Designing a minibinder against a bacterial DUF3224 protein

A tyrosine sits among methionines, alanines and glycines on the strands of our target, a bacterial DUF3224 domain-containing protein. It offers a binder both a ring to lean against and a hydroxyl for hydrogen bonding.

Here is the target sequence: MTTHARGTFEVKMTPQPAQEGVGDPGIGRMALDKQFQGDLEATSKGQMLAAGTDVSGSAGYVALDRVSGTLHGRSGTFALQHSGTMTRGTPQLSITVIPDSGTGELLGLAGTLAITITDGQHFYDFEYTLP

And here is the 75-residue minibinder we start from: SLYDVLKGMSPQGVYNVLPMFLKFWIPPEEEAIEAIEEYIEVLKRMLRESRDPRERRELRRLIRELEEELERRRQ

Predicted structure:
Amino acid sequence: MTTHARGTFEVKMTPQPAQEGVGDPGIGRMALDKQFQGDLEATSKGQMLAAGTDVSGSAGYVALDRVSGTLHGRSGTFALQHSGTMTRGTPQLSITVIPDSGTGELLGLAGTLAITITDGQHFYDFEYTLP
Amino acid sequence: SLYDVLKGMSPQGVYNVLPMFLKFWIPPEEEAIEAIEEYIEVLKRMLRESRDPRERRELRRLIRELEEELERRRQ
């Protein structure tokens, strides 16, 4: 049986220039900082790698971020991994808890996080399990 | 800067990451307008520095498309 945590978040994306000789110049790096409200009361910090393509409407990104705060009143940290794509305009997004990344009261946390944007506001639905 | 992050991509590549970010991460309205404006400036800087006629033609096309999108959102 899974539990749902819901709320809103704000996100800030900050460019991170590549270091000389590190990585591929066609892959962009951004910092991701989030503030969560609601059932998850937390902040997160992370990094994104993104690539565009020569096909209109097609691009992709991956990211990792670490969340610190409370989930339904339980304190701890956990990490998320993202895979997002646009395929000729069609979006697809997967955000999941990195296995065994939970700490404190969140030991054993597993789950998936969905996002939507409505009326200029980011909403999340975090479907999770705890042992 | 955003330019420094994106300048290694092709012009179409730079253009394509914006819709993905708008869909997933950038809220509509004011923030989206600001992002589009910033991407236009990135493409314009790439145009000023390009010496390849084919690339320059593609950049002009992409800038025009973003300027039209910006105009639609402001109306």

All the structures and binding effects we discuss come from a model, and experiments might tell a different story.

That tyrosine is the target's Tyr61. The binder's second helix lays Met20, Phe21, Phe24 and Trp25 across the strands around it, while its first helix rests near the target's Pro15. Each variant is made from the running best and compared with it, and the starting design holds that place at the outset.

We begin with S1R, which is predicted to impair binding severely. At the binder's tip, Ser1 only grazes the target's Pro15 and Pro17, and arginine grazes Pro15 alone. Farther away, binder Phe21 gains target Met30, but the binder's Trp25, Pro27 and Pro28 lose interactions with the target's Tyr61, His122 and Ile117, respectively. The local contacts do not explain so large an effect.

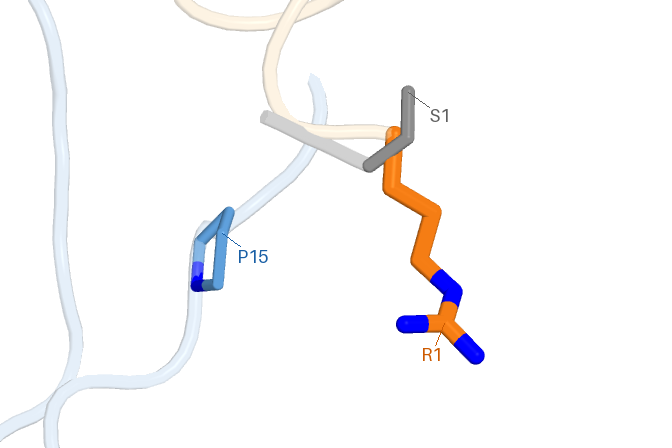
S1R is shown beside target Pro15, with the old side chain in gray, the new one in orange and the target residue in blue. Each close-up shows one of several predicted models, with close polar atoms joined by dashes; some don't hold up in repeat predictions, and the text doesn't count them.

Pairing G13A with F21Y is computed to be strongly unfavorable. The binder's Gly13 makes a backbone hydrogen bond with target Thr53, and its Phe21 lies against the target's Met13, Met48 and Ala50. The variant cannot be placed reliably on the target. A hydroxyl may be unwelcome in that nonpolar patch, but we cannot separate the two mutations.

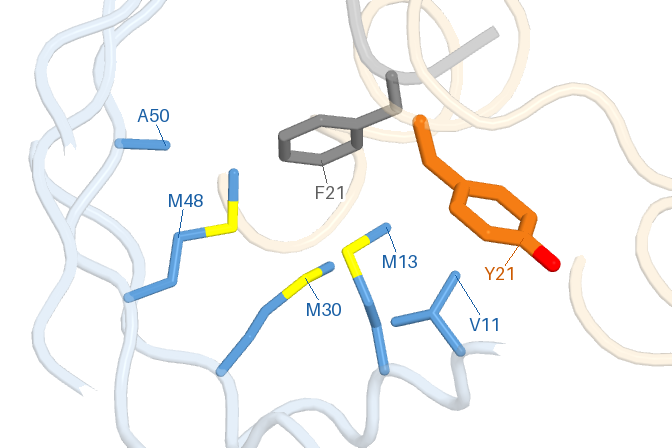
F21Y is shown among the target's Val11, Met13, Met30, Met48 and Ala50.

With S1M and Q12T together, the modelled interface deteriorates sharply. Binder Ser1 has little contact to lose, while binder Gln12 rests against Asp54 in a target loop. Threonine is shorter and less suited to a helix than glutamine, which could matter, but the complex is too uncertain to show what either mutation does.

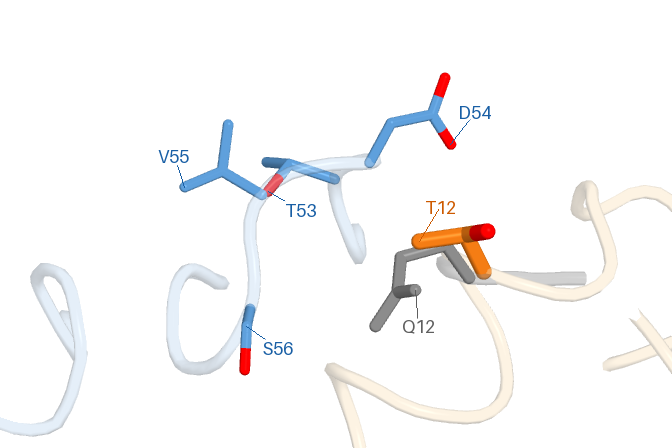
Q12T appears beside the target loop from Thr53 to Ser56.

K23T leaves predicted binding about the same. Like the lysine, the binder's new threonine touches target Pro91, and it adds a backbone hydrogen bond to target His122. Meanwhile, binder Trp25 loses its hydrogen bond to target Tyr61. The long, charged side chain seems dispensable, but the starting design remains the running best.

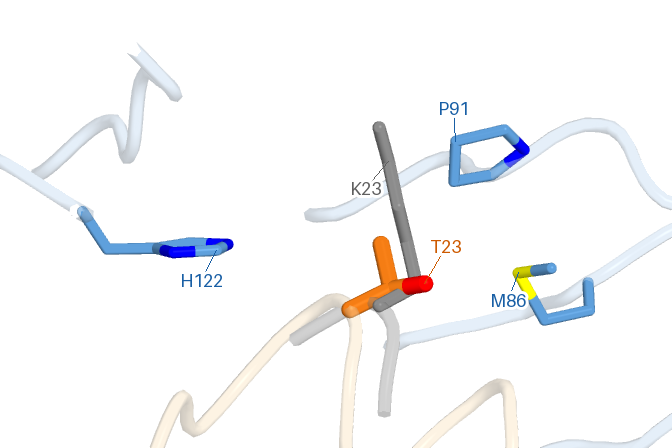
K23T is shown with the target's Met86, Pro91 and His122.

For I26L, the predicted effect is negative. In the loop after the binder's second helix, Ile26 brushes the target's Met13, Ile117 and His122, and leucine no longer reaches Met13. Binder Pro28 also comes away from the target's Ile117 and Gly120, and binder Trp25 loses its bond to target Tyr61. Moving the side chain's branch point may alter how this loop lies.

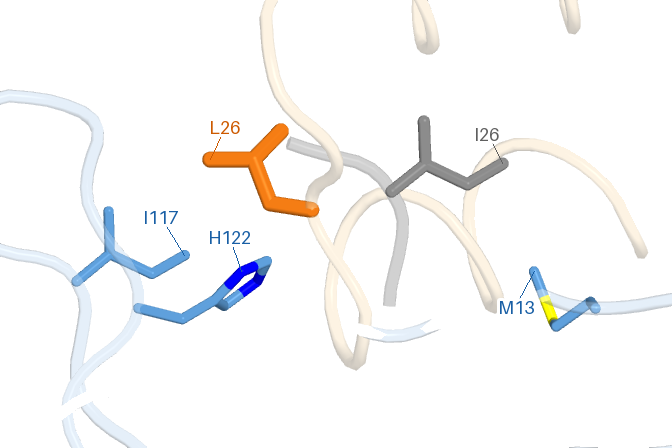
I26L appears near the target's Met13, Ile117 and His122.

M9F is computed to be highly unfavorable. Met9, in the loop between the binder's first two helices, rests on target Gly26. The variant has no dependable placement, so we can only infer that a rigid ring fits less easily than a flexible chain so near the target's backbone.

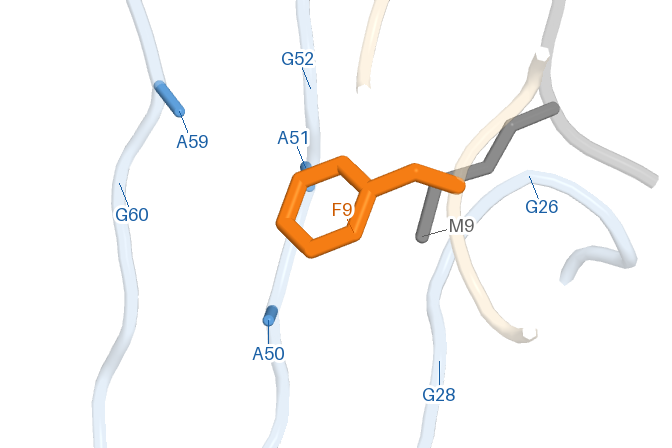
M9F is laid onto the earlier design's pose, near target residues including Gly26, Gly28, Ala50 and Ala59.

F24Y is predicted to impair binding greatly. The binder's Phe24 sits among the target's Tyr61, Gly84, Pro91 and Leu93. Tyrosine loses Gly84 but makes new hydrogen bonds to the target backbone at Thr85 and Gln92, while binder Trp25 loses its bond to Tyr61. The new bonds probably fail to repay the cost of stripping water from the hydroxyl and making room for it.

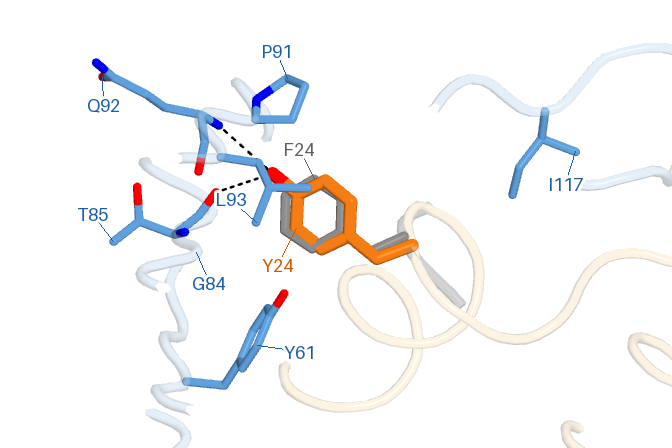
F24Y is shown among target residues including Tyr61, Thr85, Gln92 and Leu93.

With W25F, the modelled interface improves. The binder's tryptophan reaches widely, touching the target's Phe9, Val11, Lys34, His82 and Ile115, among others, and hydrogen bonding to Tyr61. Phenylalanine settles on a compact patch of the target's Met13, Leu32, Met48 and Tyr61, and keeps the backbone bond to His122. Elsewhere, binder Val5 gains target Pro17, and binder Asn16 loses its bond to target Ser58. The smaller, wholly nonpolar ring may fit with less strain, even though it touches less. We carry W25F forward in the new running best.

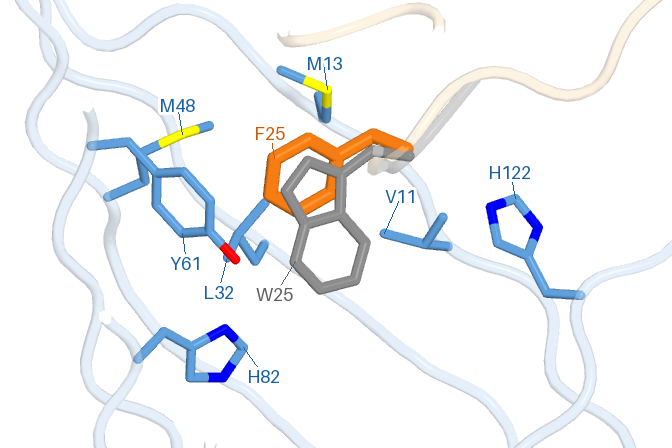
W25F is shown with target residues including Met13, Leu32, Met48 and Tyr61.

Combining G13Y and F25L has a strongly negative predicted effect. It puts a bulky ring where the binder's backbone meets target Thr53, and removes the ring that lies against the target's Met48 and Tyr61. Either change could be responsible, and the variant's position is too doubtful for us to read new contacts.

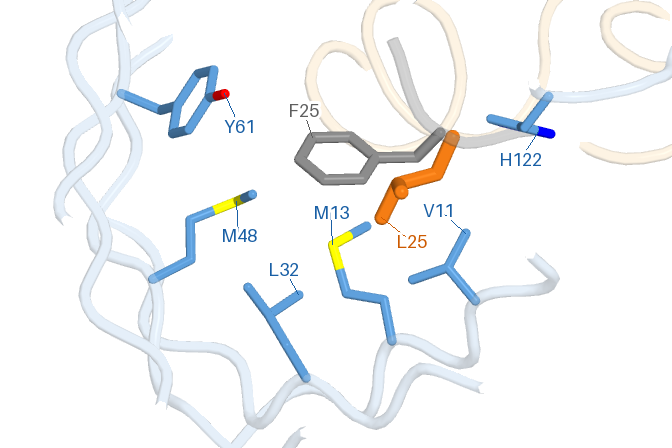
F25L appears among target residues including Met13, Leu32, Met48 and Tyr61.

When we make F24N, the modelled interface deteriorates badly. In the running best, binder Phe24 spans the target's Tyr61, Gly84, Thr85, Pro91 and Leu93, and asparagine retains only Tyr61. The binder also loses its contacts with the target's Pro17 and, at its own Pro28, with target Ile117. A short polar side chain presumably leaves this largely nonpolar surface uncovered.

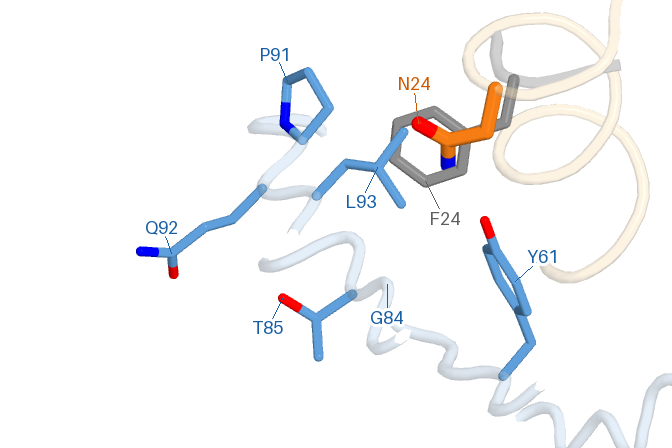
F24N is shown with target residues including Tyr61, Gly84, Pro91 and Leu93.

D4E is computed to be roughly neutral. Aspartate and glutamate both touch target Pro17 from the binder's first helix, and binder Asn16 regains its bond to the backbone of target Ser58. With charge and contact preserved, the extra length seems to matter little, and we keep Asp4.

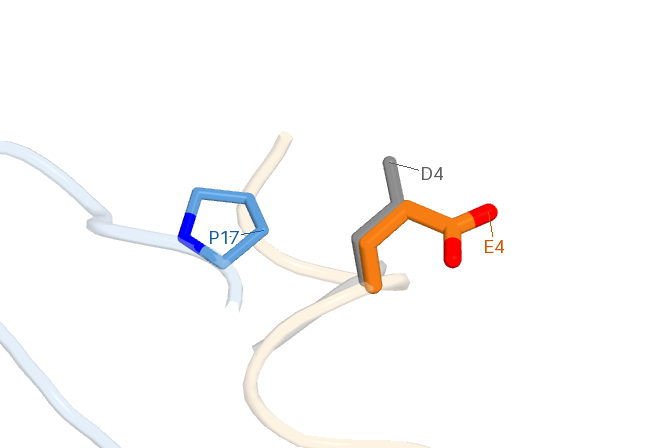
D4E appears next to target Pro17.

S10Y is predicted to impair binding by a wide margin. The binder's Ser10, just ahead of its second helix, hydrogen bonds to target Asp54. Tyrosine also carries a hydroxyl, but at the far end of a large ring, where it may be unable to serve the same purpose. No trustworthy complex emerges to test that idea.

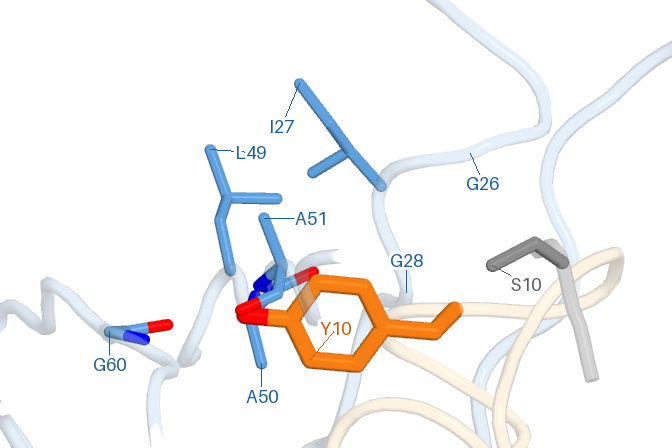
S10Y is laid onto the earlier design's pose, near target residues including Gly26, Ile27, Ala50 and Ala51.

Now we combine K23T with P27A, and the pair is computed to be favorable. Binder Thr23 keeps the lysine's contacts with the target's Met86 and Pro91. Where binder Pro27 touches the target's Gly120 and His122, alanine also reaches Ile117 and Gln121. In exchange, binder Pro28 leaves Ile117 and Gly120, and binder Phe25 loses its backbone bond to His122, while binder Asn16 recovers its bond to target Ser58.

Removing proline's constraint may let the loop settle closer. The neutral result for K23T alone points toward the alanine, although that test comes from a design with Trp25. Both mutations join the running best.

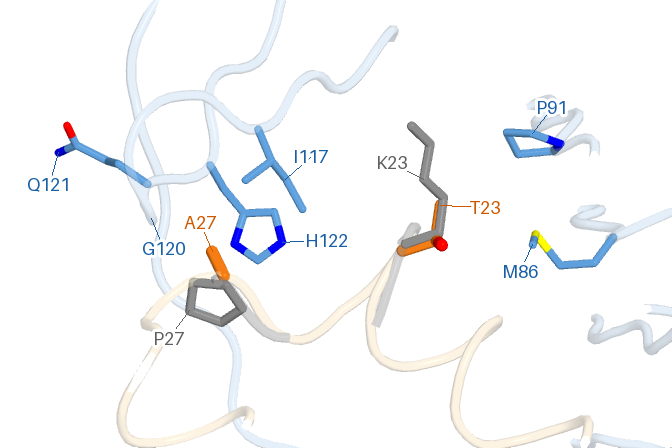
P27A and K23T are shown with the target's Met86, Pro91, Ile117, Gly120, Gln121 and His122.

The predicted effect of S10N is large and negative. Asparagine hydrogen bonds to target Asp54, as serine does, yet the binder's Asp4 and Val5 both lose target Pro17. Perhaps making that bond with a different geometry shifts the first helix, though the contacts give only a partial explanation.

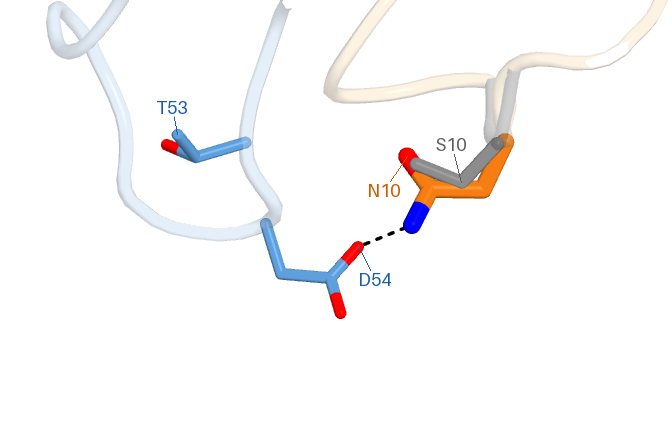
S10N appears beside the target's Thr53 and Asp54.

Y39F is predicted to improve binding. This position lies in the binder's third helix, and neither residue makes lasting contact with the target. The changes appear elsewhere: the binder's Leu2 and Val5 both gain target Met30 while giving up target Pro15 and Gln16, respectively, and binder Phe21 loses target Ala50. Removing the hydroxyl may adjust how the binder's helices fit together, an indirect effect that these contacts cannot establish. Phe39 goes into the running best.

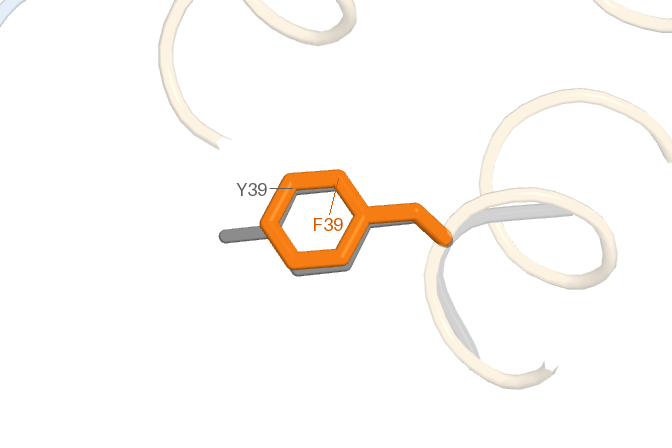
Y39F is shown with no target residue close enough to be drawn.

F24Q is computed to be very unfavorable. Binder Phe24 now lies against the target's Tyr61 and the stretches from Gly84 to Met86 and from Pro91 to Leu93. Glutamine trades all that packing for a hydrogen bond to the backbone of target Thr85, and binder Thr23 loses target Pro91. Again, a polar bond seems a poor substitute for a well-seated ring.

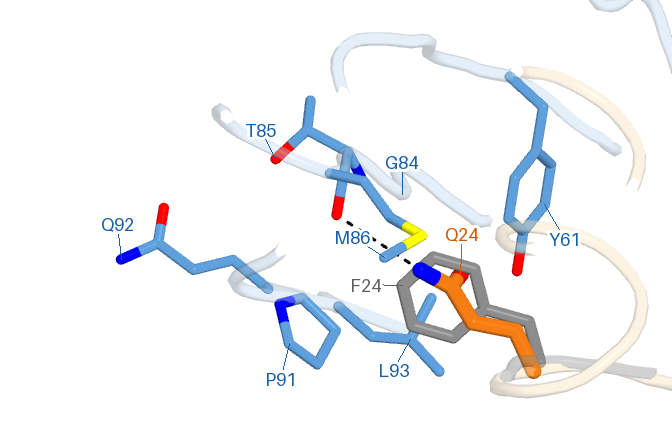
F24Q is shown among target residues including Tyr61, Thr85, Pro91 and Leu93.

Together, S10R and G13H leave predicted binding essentially unchanged. Binder Arg10 replaces serine's hydrogen bond with a salt bridge to target Asp54. In place of glycine's backbone bond to target Thr53, binder His13 lies along the target from Gly52 to Asp54, hydrogen bonding to both of those residues. Binder Asn16 loses its bond to target Ser58. The new polar contacts may simply balance those given up, and the running best stays as it is.

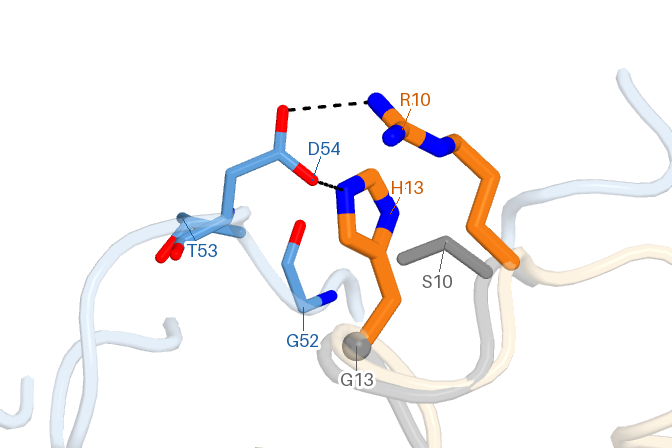
G13H and S10R appear with the target's Gly52, Thr53 and Asp54.

The best design overall therefore carries K23T, W25F, P27A and Y39F. It is predicted to bind far better than the starting design, and its interface is modelled with confidence.

Here is its sequence: SLYDVLKGMSPQGVYNVLPMFLTFFIAPEEEAIEAIEEFIEVLKRMLRESRDPRERRELRRLIRELEEELERRRQ

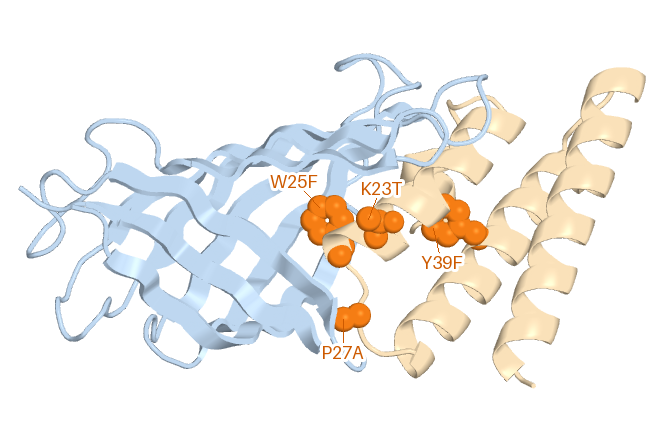
The whole final complex shows the target in pale blue and the binder in pale orange, with side chains that differ from the start as orange spheres.

So what does this target want from a binder? The predictions favor a helix that presents nonpolar side chains to the strands around target Tyr61, here the binder's Met20, Phe21, Phe24 and Phe25. At binder position 24 they favor phenylalanine over tyrosine, asparagine and glutamine, and at position 25 they favor it over the larger tryptophan.

Around that center, the binder's Leu2 and Val5 cover target Met30, while its Ser10, Gly13 and Asn16 hydrogen bond to the target loop from Thr53 to Ser58. Serine and glycine suit binder positions 10 and 13, although arginine and histidine together do about as well. The predictions also favor flexible methionine at binder position 9, isoleucine at 26, a small alanine at 27 alongside threonine at 23, and phenylalanine at 39, away from the interface. They argue against tyrosine or asparagine at position 10, phenylalanine at 9, and polar groups at 24, even when those groups find a hydrogen bond.